# Antibody Fv design against Clostridial stage III sporulation protein D

The target is stage III sporulation protein D from Clostridia, a small DNA-binding regulator of spore formation.

Target sequence: MKEYICNRVIDSARFVIDSGCTVREAAAHFNISKSTVHTDLTKRLYSIDLSLYHEVRIILEKNLAERHIRGGESTKNKYLN

Starting Fv: VH: QVQLVQSGAEVKKPGSSVKVSCKASGGTFNTYIISWVRQAPGQGLEWMGWIDPLFGPTNYAQKFQGRVIITADESSNTAYMELNSLKSEDTAVYYCAKIEILLDKVTKRFVGLVIDIWGQGTMVTVSS VL: DIVLTQTPLSLPVSLGDQASISCRSSQSLLSSNGYNALHWYLQKPGQSPKLLIYKASDRASGVPDRFSGSGSGTDFTLKISRVEAEDLGVYFCSQLSVDYPITFGAGTKLELK

The site is a helical surface running roughly from T42 to E61. It mixes hydrophobic and aromatic residues (Y46, L50, Y53, I58, L60) with charged or polar ones (K43, H54, E55, R57, E61). Binder residues carry H: for the heavy chain or L: for the light chain, and target residues have no prefix. Numbering is sequential along each chain, not by an antibody scheme. Every structure and binding change here is a computed prediction, and none has been confirmed by measurement.

## 1. H:P57N

H:P57, in CDR-H2, rests against Y46 and Y53. With H:P57N, affinity for the target will probably rise sharply, and this becomes the best design so far.

The asparagine keeps the Y46 contact and hydrogen bonds to Y53 and the T42 backbone, while the neighboring H:T58 backbone gains a bond to Y46. The likely advantage is a compact amide that reaches polar partners proline cannot satisfy.

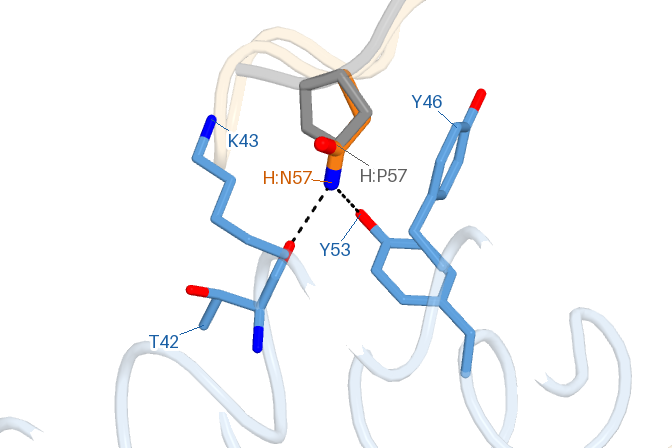
H:P57N with target T42, K43, Y46 and Y53, showing the old side chain in gray, the new one in orange and target residues in blue. In every panel, a dashed line is a polar contact in that particular model; the text follows the consensus of the predictions, so the two can differ.

## 2. H:F55R

H:F55, also in CDR-H2, lies against T42, Y53, R57 and L60, and its backbone hydrogen bonds to K43. Judged against the best design so far, H:F55R confers greatly diminished predicted binding and is dropped.

The mutant cannot be placed on the target reliably, so its contacts are unknown. Presumably a positive charge is unwelcome in a partly hydrophobic spot flanked by K43 and R57.

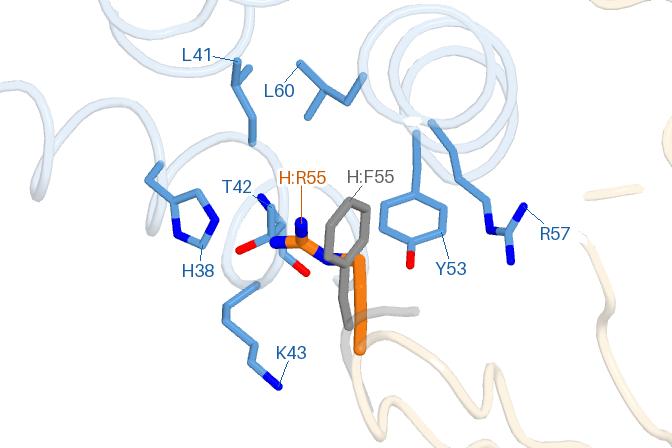
H:F55R laid onto the earlier design's pose, with target residues including T42, K43, Y53, R57 and L60.

## 3. L:N33S

L:N33, in CDR-L1, makes no consistent contact with the target. Predicted affinity for L:N33S comes out about level, and the change is not kept.

Serine finds no lasting partner either. Exchanging small polar residues away from the interface probably gives the target little to notice.

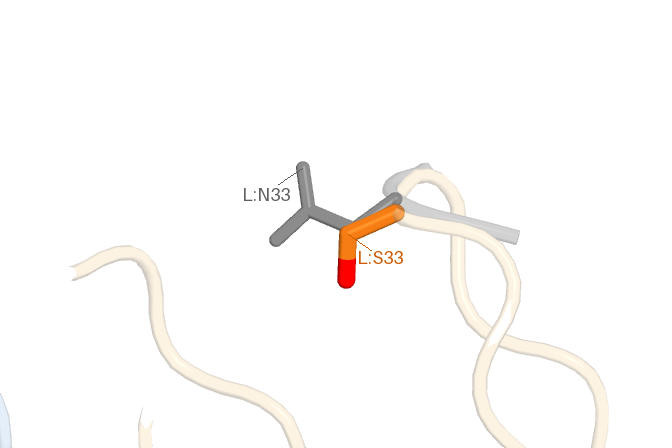
L:N33S, with no target residue near enough to be drawn.

## 4. H:L54Y

H:L54, in CDR-H2, leans on R57. Under H:L54Y, the interface is expected to become weaker, so leucine stays.

Tyrosine touches both R57 and E61, but H:I33 loses its contact with R57. The larger ring may disturb the fit around that arginine, costing more than the added contact returns.

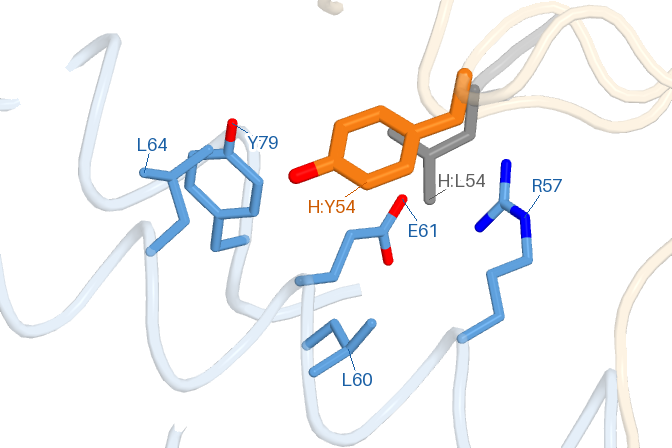
H:L54Y with target R57, L60, E61, L64 and Y79.

## 5. H:N59H

H:N59, in CDR-H2, sits against Y46 and hydrogen bonds to it. In the H:N59H mutant, predicted recognition of the target is essentially intact. With no gain, asparagine is retained.

Histidine only grazes Y46, which suggests that the original hydrogen bond contributes little on balance.

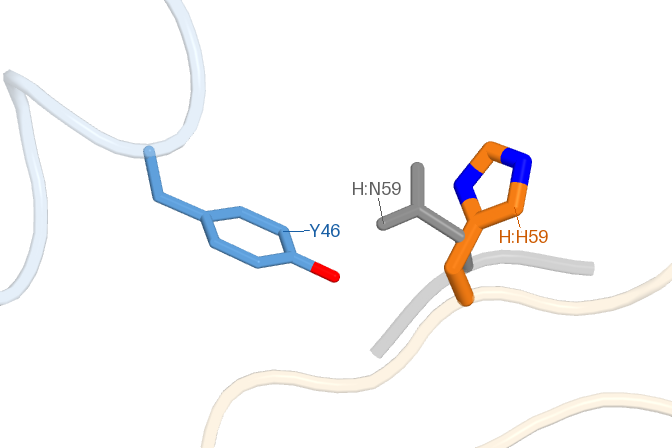
H:N59H with target Y46.

## 6. H:F55L

The H:F55 ring contacts T42, Y53, R57 and L60, with a backbone bond to K43. Given H:F55L, the binder is predicted to bind about as before, and phenylalanine remains.

Leucine still covers T42, Y53 and R57 but loses L60 and the K43 bond. K43 bonds instead to H:N57 and the H:G56 backbone, while the H:D52 packing against R57 and the H:N57 and H:T58 contacts with Y46 disappear. Taken with the arginine result, this suggests that hydrophobic character matters more here than aromaticity.

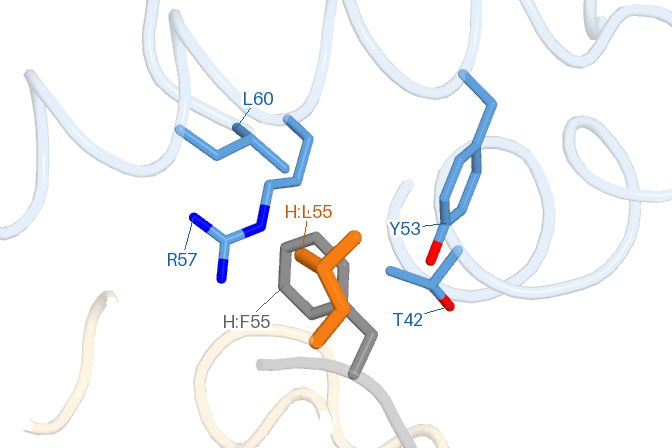
H:F55L with target T42, Y53, R57 and L60.

## 7. H:F110P

H:F110, in CDR-H3, covers S51, H54 and E55, and its backbone hydrogen bonds to E55. With H:F110P, affinity will probably decrease, and the change is discarded.

Proline touches H54 and E55 but loses S51 and the hydrogen bond, and L:V98 comes away from L50. Proline's missing backbone NH and smaller surface could both contribute.

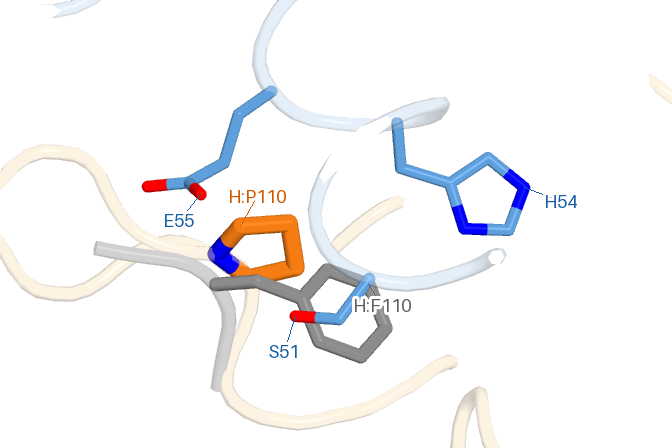
H:F110P with target S51, H54 and E55.

## 8. H:F110L

The same phenylalanine, with its S51, H54 and E55 contacts, now becomes leucine. Against the best design so far, H:F110L confers no real change in predicted binding and is not adopted.

Leucine gives up H54 but holds S51, E55 and the backbone bond. In this background, a sizeable hydrophobic residue with an ordinary backbone seems sufficient.

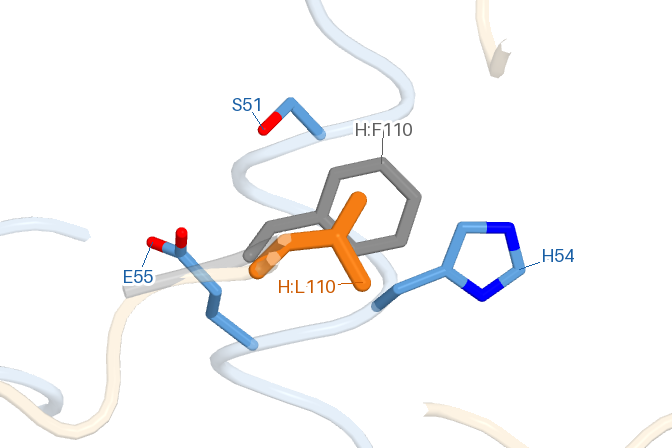
H:F110L with target S51, H54 and E55.

## 9. H:L54D

Here aspartate replaces the leucine that rests on R57. The prediction for H:L54D is a large affinity loss, so leucine stays.

No dependable bound arrangement emerges. Aspartate beside arginine looks attractive, but R57 already has a salt bridge with H:D52. Another acid may repel H:D52 or target E61 while removing nonpolar cover. Alongside the tyrosine result, this points to a preference for a medium-sized aliphatic residue.

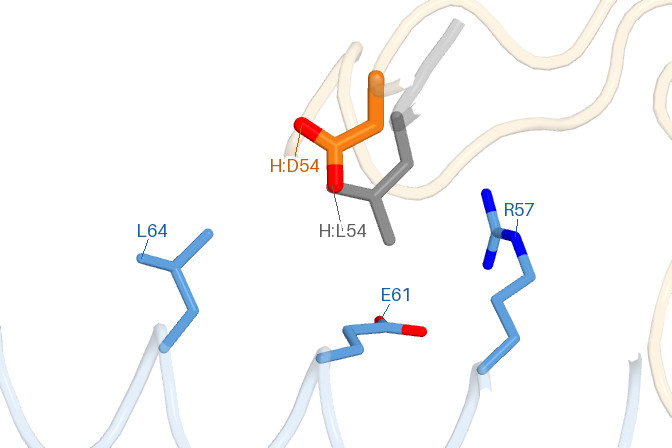
H:L54D laid onto the earlier design's pose, with target R57, E61 and L64.

## 10. H:T58S

H:T58, in CDR-H2, reaches the target through a backbone hydrogen bond to Y46. Under H:T58S, the modelled interface becomes stronger, making H:P57N + H:T58S the best design so far.

Serine itself has no steady target contact, but the binder shifts. H:N57 and the H:G56 backbone bond to K43, and H:I101 reaches R57, while H:N57 leaves Y46 and H:D52 loses its bond to Y53. Removing threonine's methyl may let the loop settle differently, though these contacts do not clearly explain the gain.

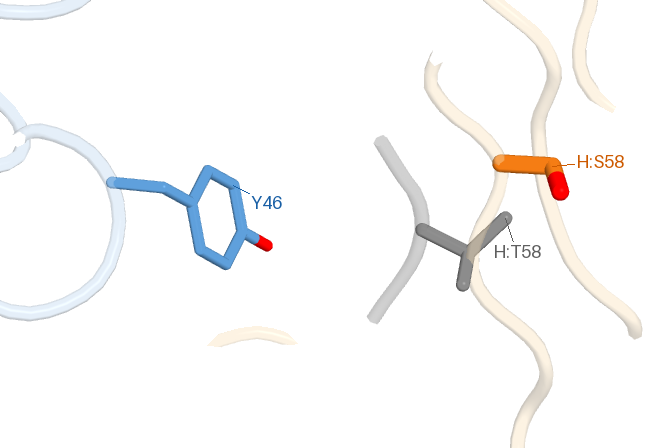
H:T58S with target Y46.

## 11. H:F110L

In the background containing H:S58, H:F110 still contacts S51, H54 and E55 and bonds to E55 through its backbone. This time the H:F110L mutant is predicted to recognize the target more poorly, and it is set aside.

Leucine preserves all those contacts, yet the binder moves. The H:N57 bond to K43 and the H:I101 contact with R57 vanish, while the H:D52 bond to Y53 and the Y46 contacts at H:57 and H:58 return. That undoes much of the previous rearrangement, so phenylalanine may help hold the newer position. A neutral change in one background need not be neutral in another.

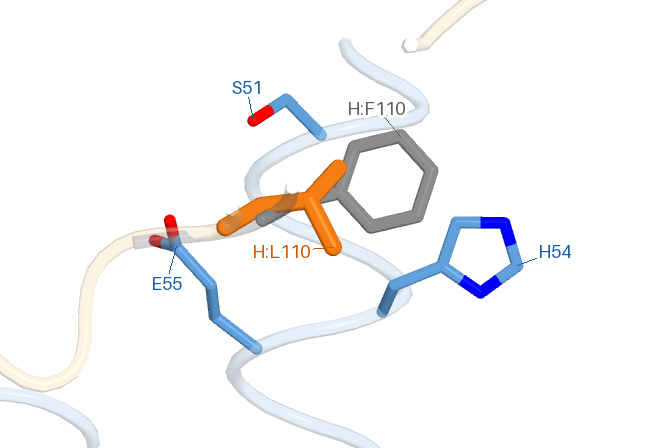
H:F110L with target S51, H54 and E55.

## 12. H:G56F

H:G56, in CDR-H2, hydrogen bonds to K43 through its backbone. Carrying H:G56F, the binder is expected to bind less readily, so glycine is kept.

The K43 bond survives and H:D52 regains Y53, so the contacts do not account for the loss. The ring finds nothing on the target to rest against, and the loop may need a backbone shape that glycine adopts more easily.

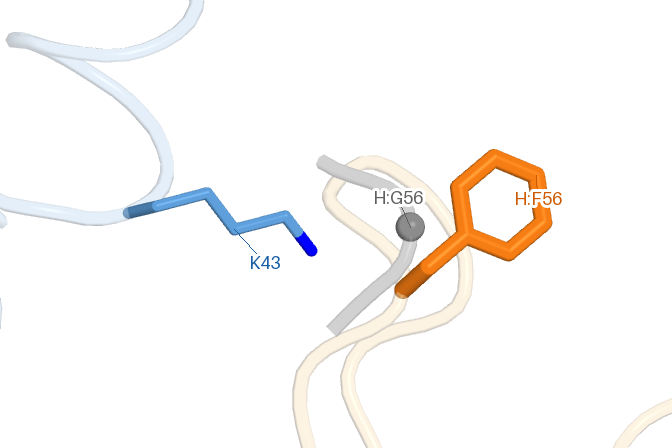
H:G56F with target K43.

## 13. H:N57H

H:N57 now hydrogen bonds to K43, Y53 and the T42 backbone. With H:N57H, affinity will probably fall, and asparagine is retained.

Histidine bonds to Y53 and lies against Y46 but misses T42 and K43. Proline also lacked the T42 bond, so the amide's size and geometry seem to matter beyond polarity alone.

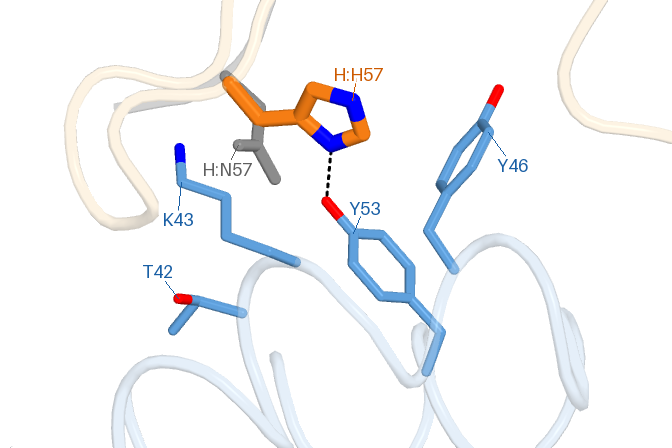
H:N57H with target T42, K43, Y46 and Y53.

## 14. H:L103K

H:L103, in CDR-H3, sits against I58. Compared with the best design so far, H:L103K confers diminished predicted binding and is dropped.

Lysine still touches I58, but packing is lost between H:I101 and H54 and between H:R109 and E55, as is the H:N57 bond to K43. New CDR-H2 contacts with Y46 and Y53 evidently do not compensate. A charged side chain is probably a poorer neighbor for isoleucine than leucine is.

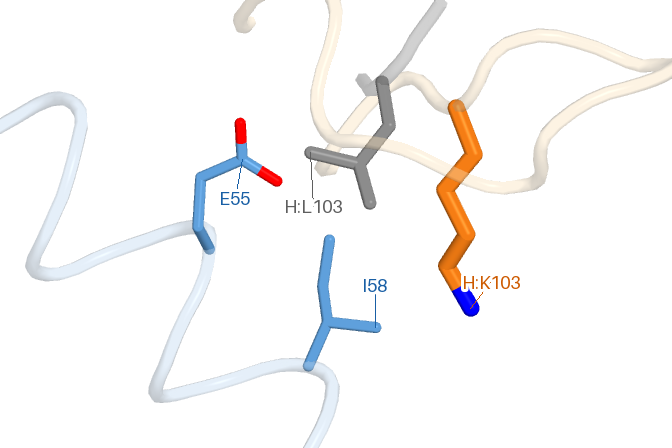
H:L103K with target E55 and I58.

## 15. H:I101W

H:I101, in CDR-H3, contacts H54, R57 and I58. The prediction for H:I101W is an affinity gain, and the change is carried forward.

Tryptophan keeps those contacts and adds a hydrogen bond to H54. The binder shifts, with H:W50 and H:N57 engaging Y46 and H:D52 bonding to Y53. Meanwhile H:I33 leaves R57, H:N57 leaves K43 and H:L103 leaves I58. The indole probably suits this mixed patch by offering both a broad nonpolar face and an NH donor.

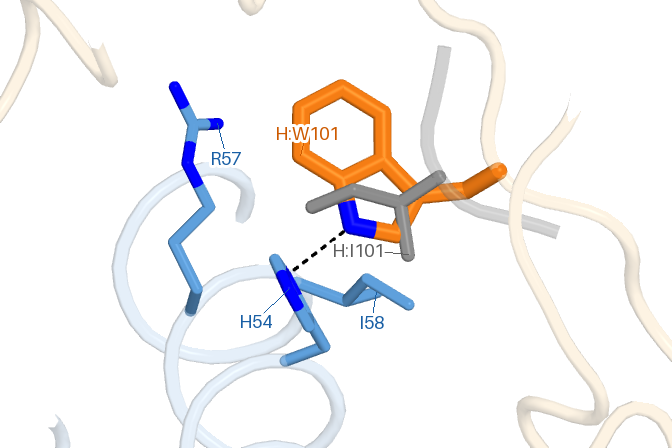
H:I101W with target H54, R57 and I58.

## The resulting design

The best design overall is H:P57N + H:T58S + H:I101W. It is predicted to bind far better than the starting Fv, with a confidently modelled interface.

Final Fv: VH: QVQLVQSGAEVKKPGSSVKVSCKASGGTFNTYIISWVRQAPGQGLEWMGWIDPLFGNSNYAQKFQGRVIITADESSNTAYMELNSLKSEDTAVYYCAKIEWLLDKVTKRFVGLVIDIWGQGTMVTVSS VL: DIVLTQTPLSLPVSLGDQASISCRSSQSLLSSNGYNALHWYLQKPGQSPKLLIYKASDRASGVPDRFSGSGSGTDFTLKISRVEAEDLGVYFCSQLSVDYPITFGAGTKLELK

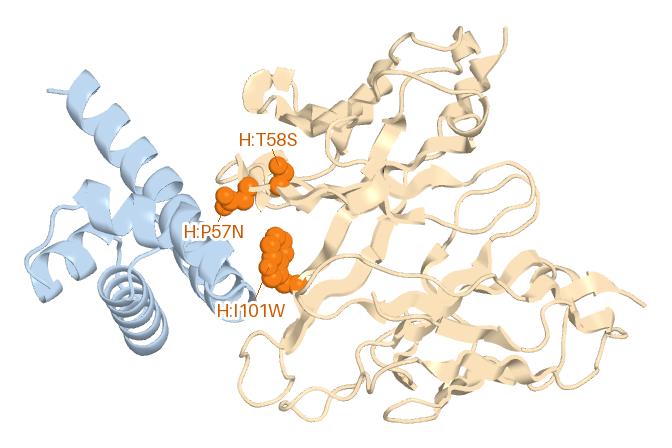
The final complex, with the target in pale blue, the binder in pale orange and side chains that differ from the start as orange spheres.

## What this target wants

The predictions favor an interface carried by CDR-H2 and CDR-H3, with CDR-L3 touching L50 and S51 at the edge. In CDR-H2, they favor asparagine at H:57 for hydrogen bonds to T42 and Y53, phenylalanine or leucine at H:55, and leucine at H:54 against R57. Glycine at H:56 and serine at H:58 appear to help through loop shape.

In CDR-H3, they favor tryptophan at H:101 across H54, R57 and I58, and phenylalanine at H:110 over H54 and E55. Leucine is preferred to lysine at H:103, although its I58 contact is absent from the final model. The salt bridges from H:D52 to R57 and H:R109 to E55 appear in both the starting and final designs, but neither residue is varied. The changes tried at H:59 and L:33 make little difference.

Above all, the predictions argue against replacing hydrophobic contacts with charges, as with aspartate at H:54, arginine at H:55 or lysine at H:103. They also disfavor aromatic rings at H:54, H:56 and H:57, and proline at H:57 or H:110. Even a conservative change deserves a fresh check once the binder has shifted.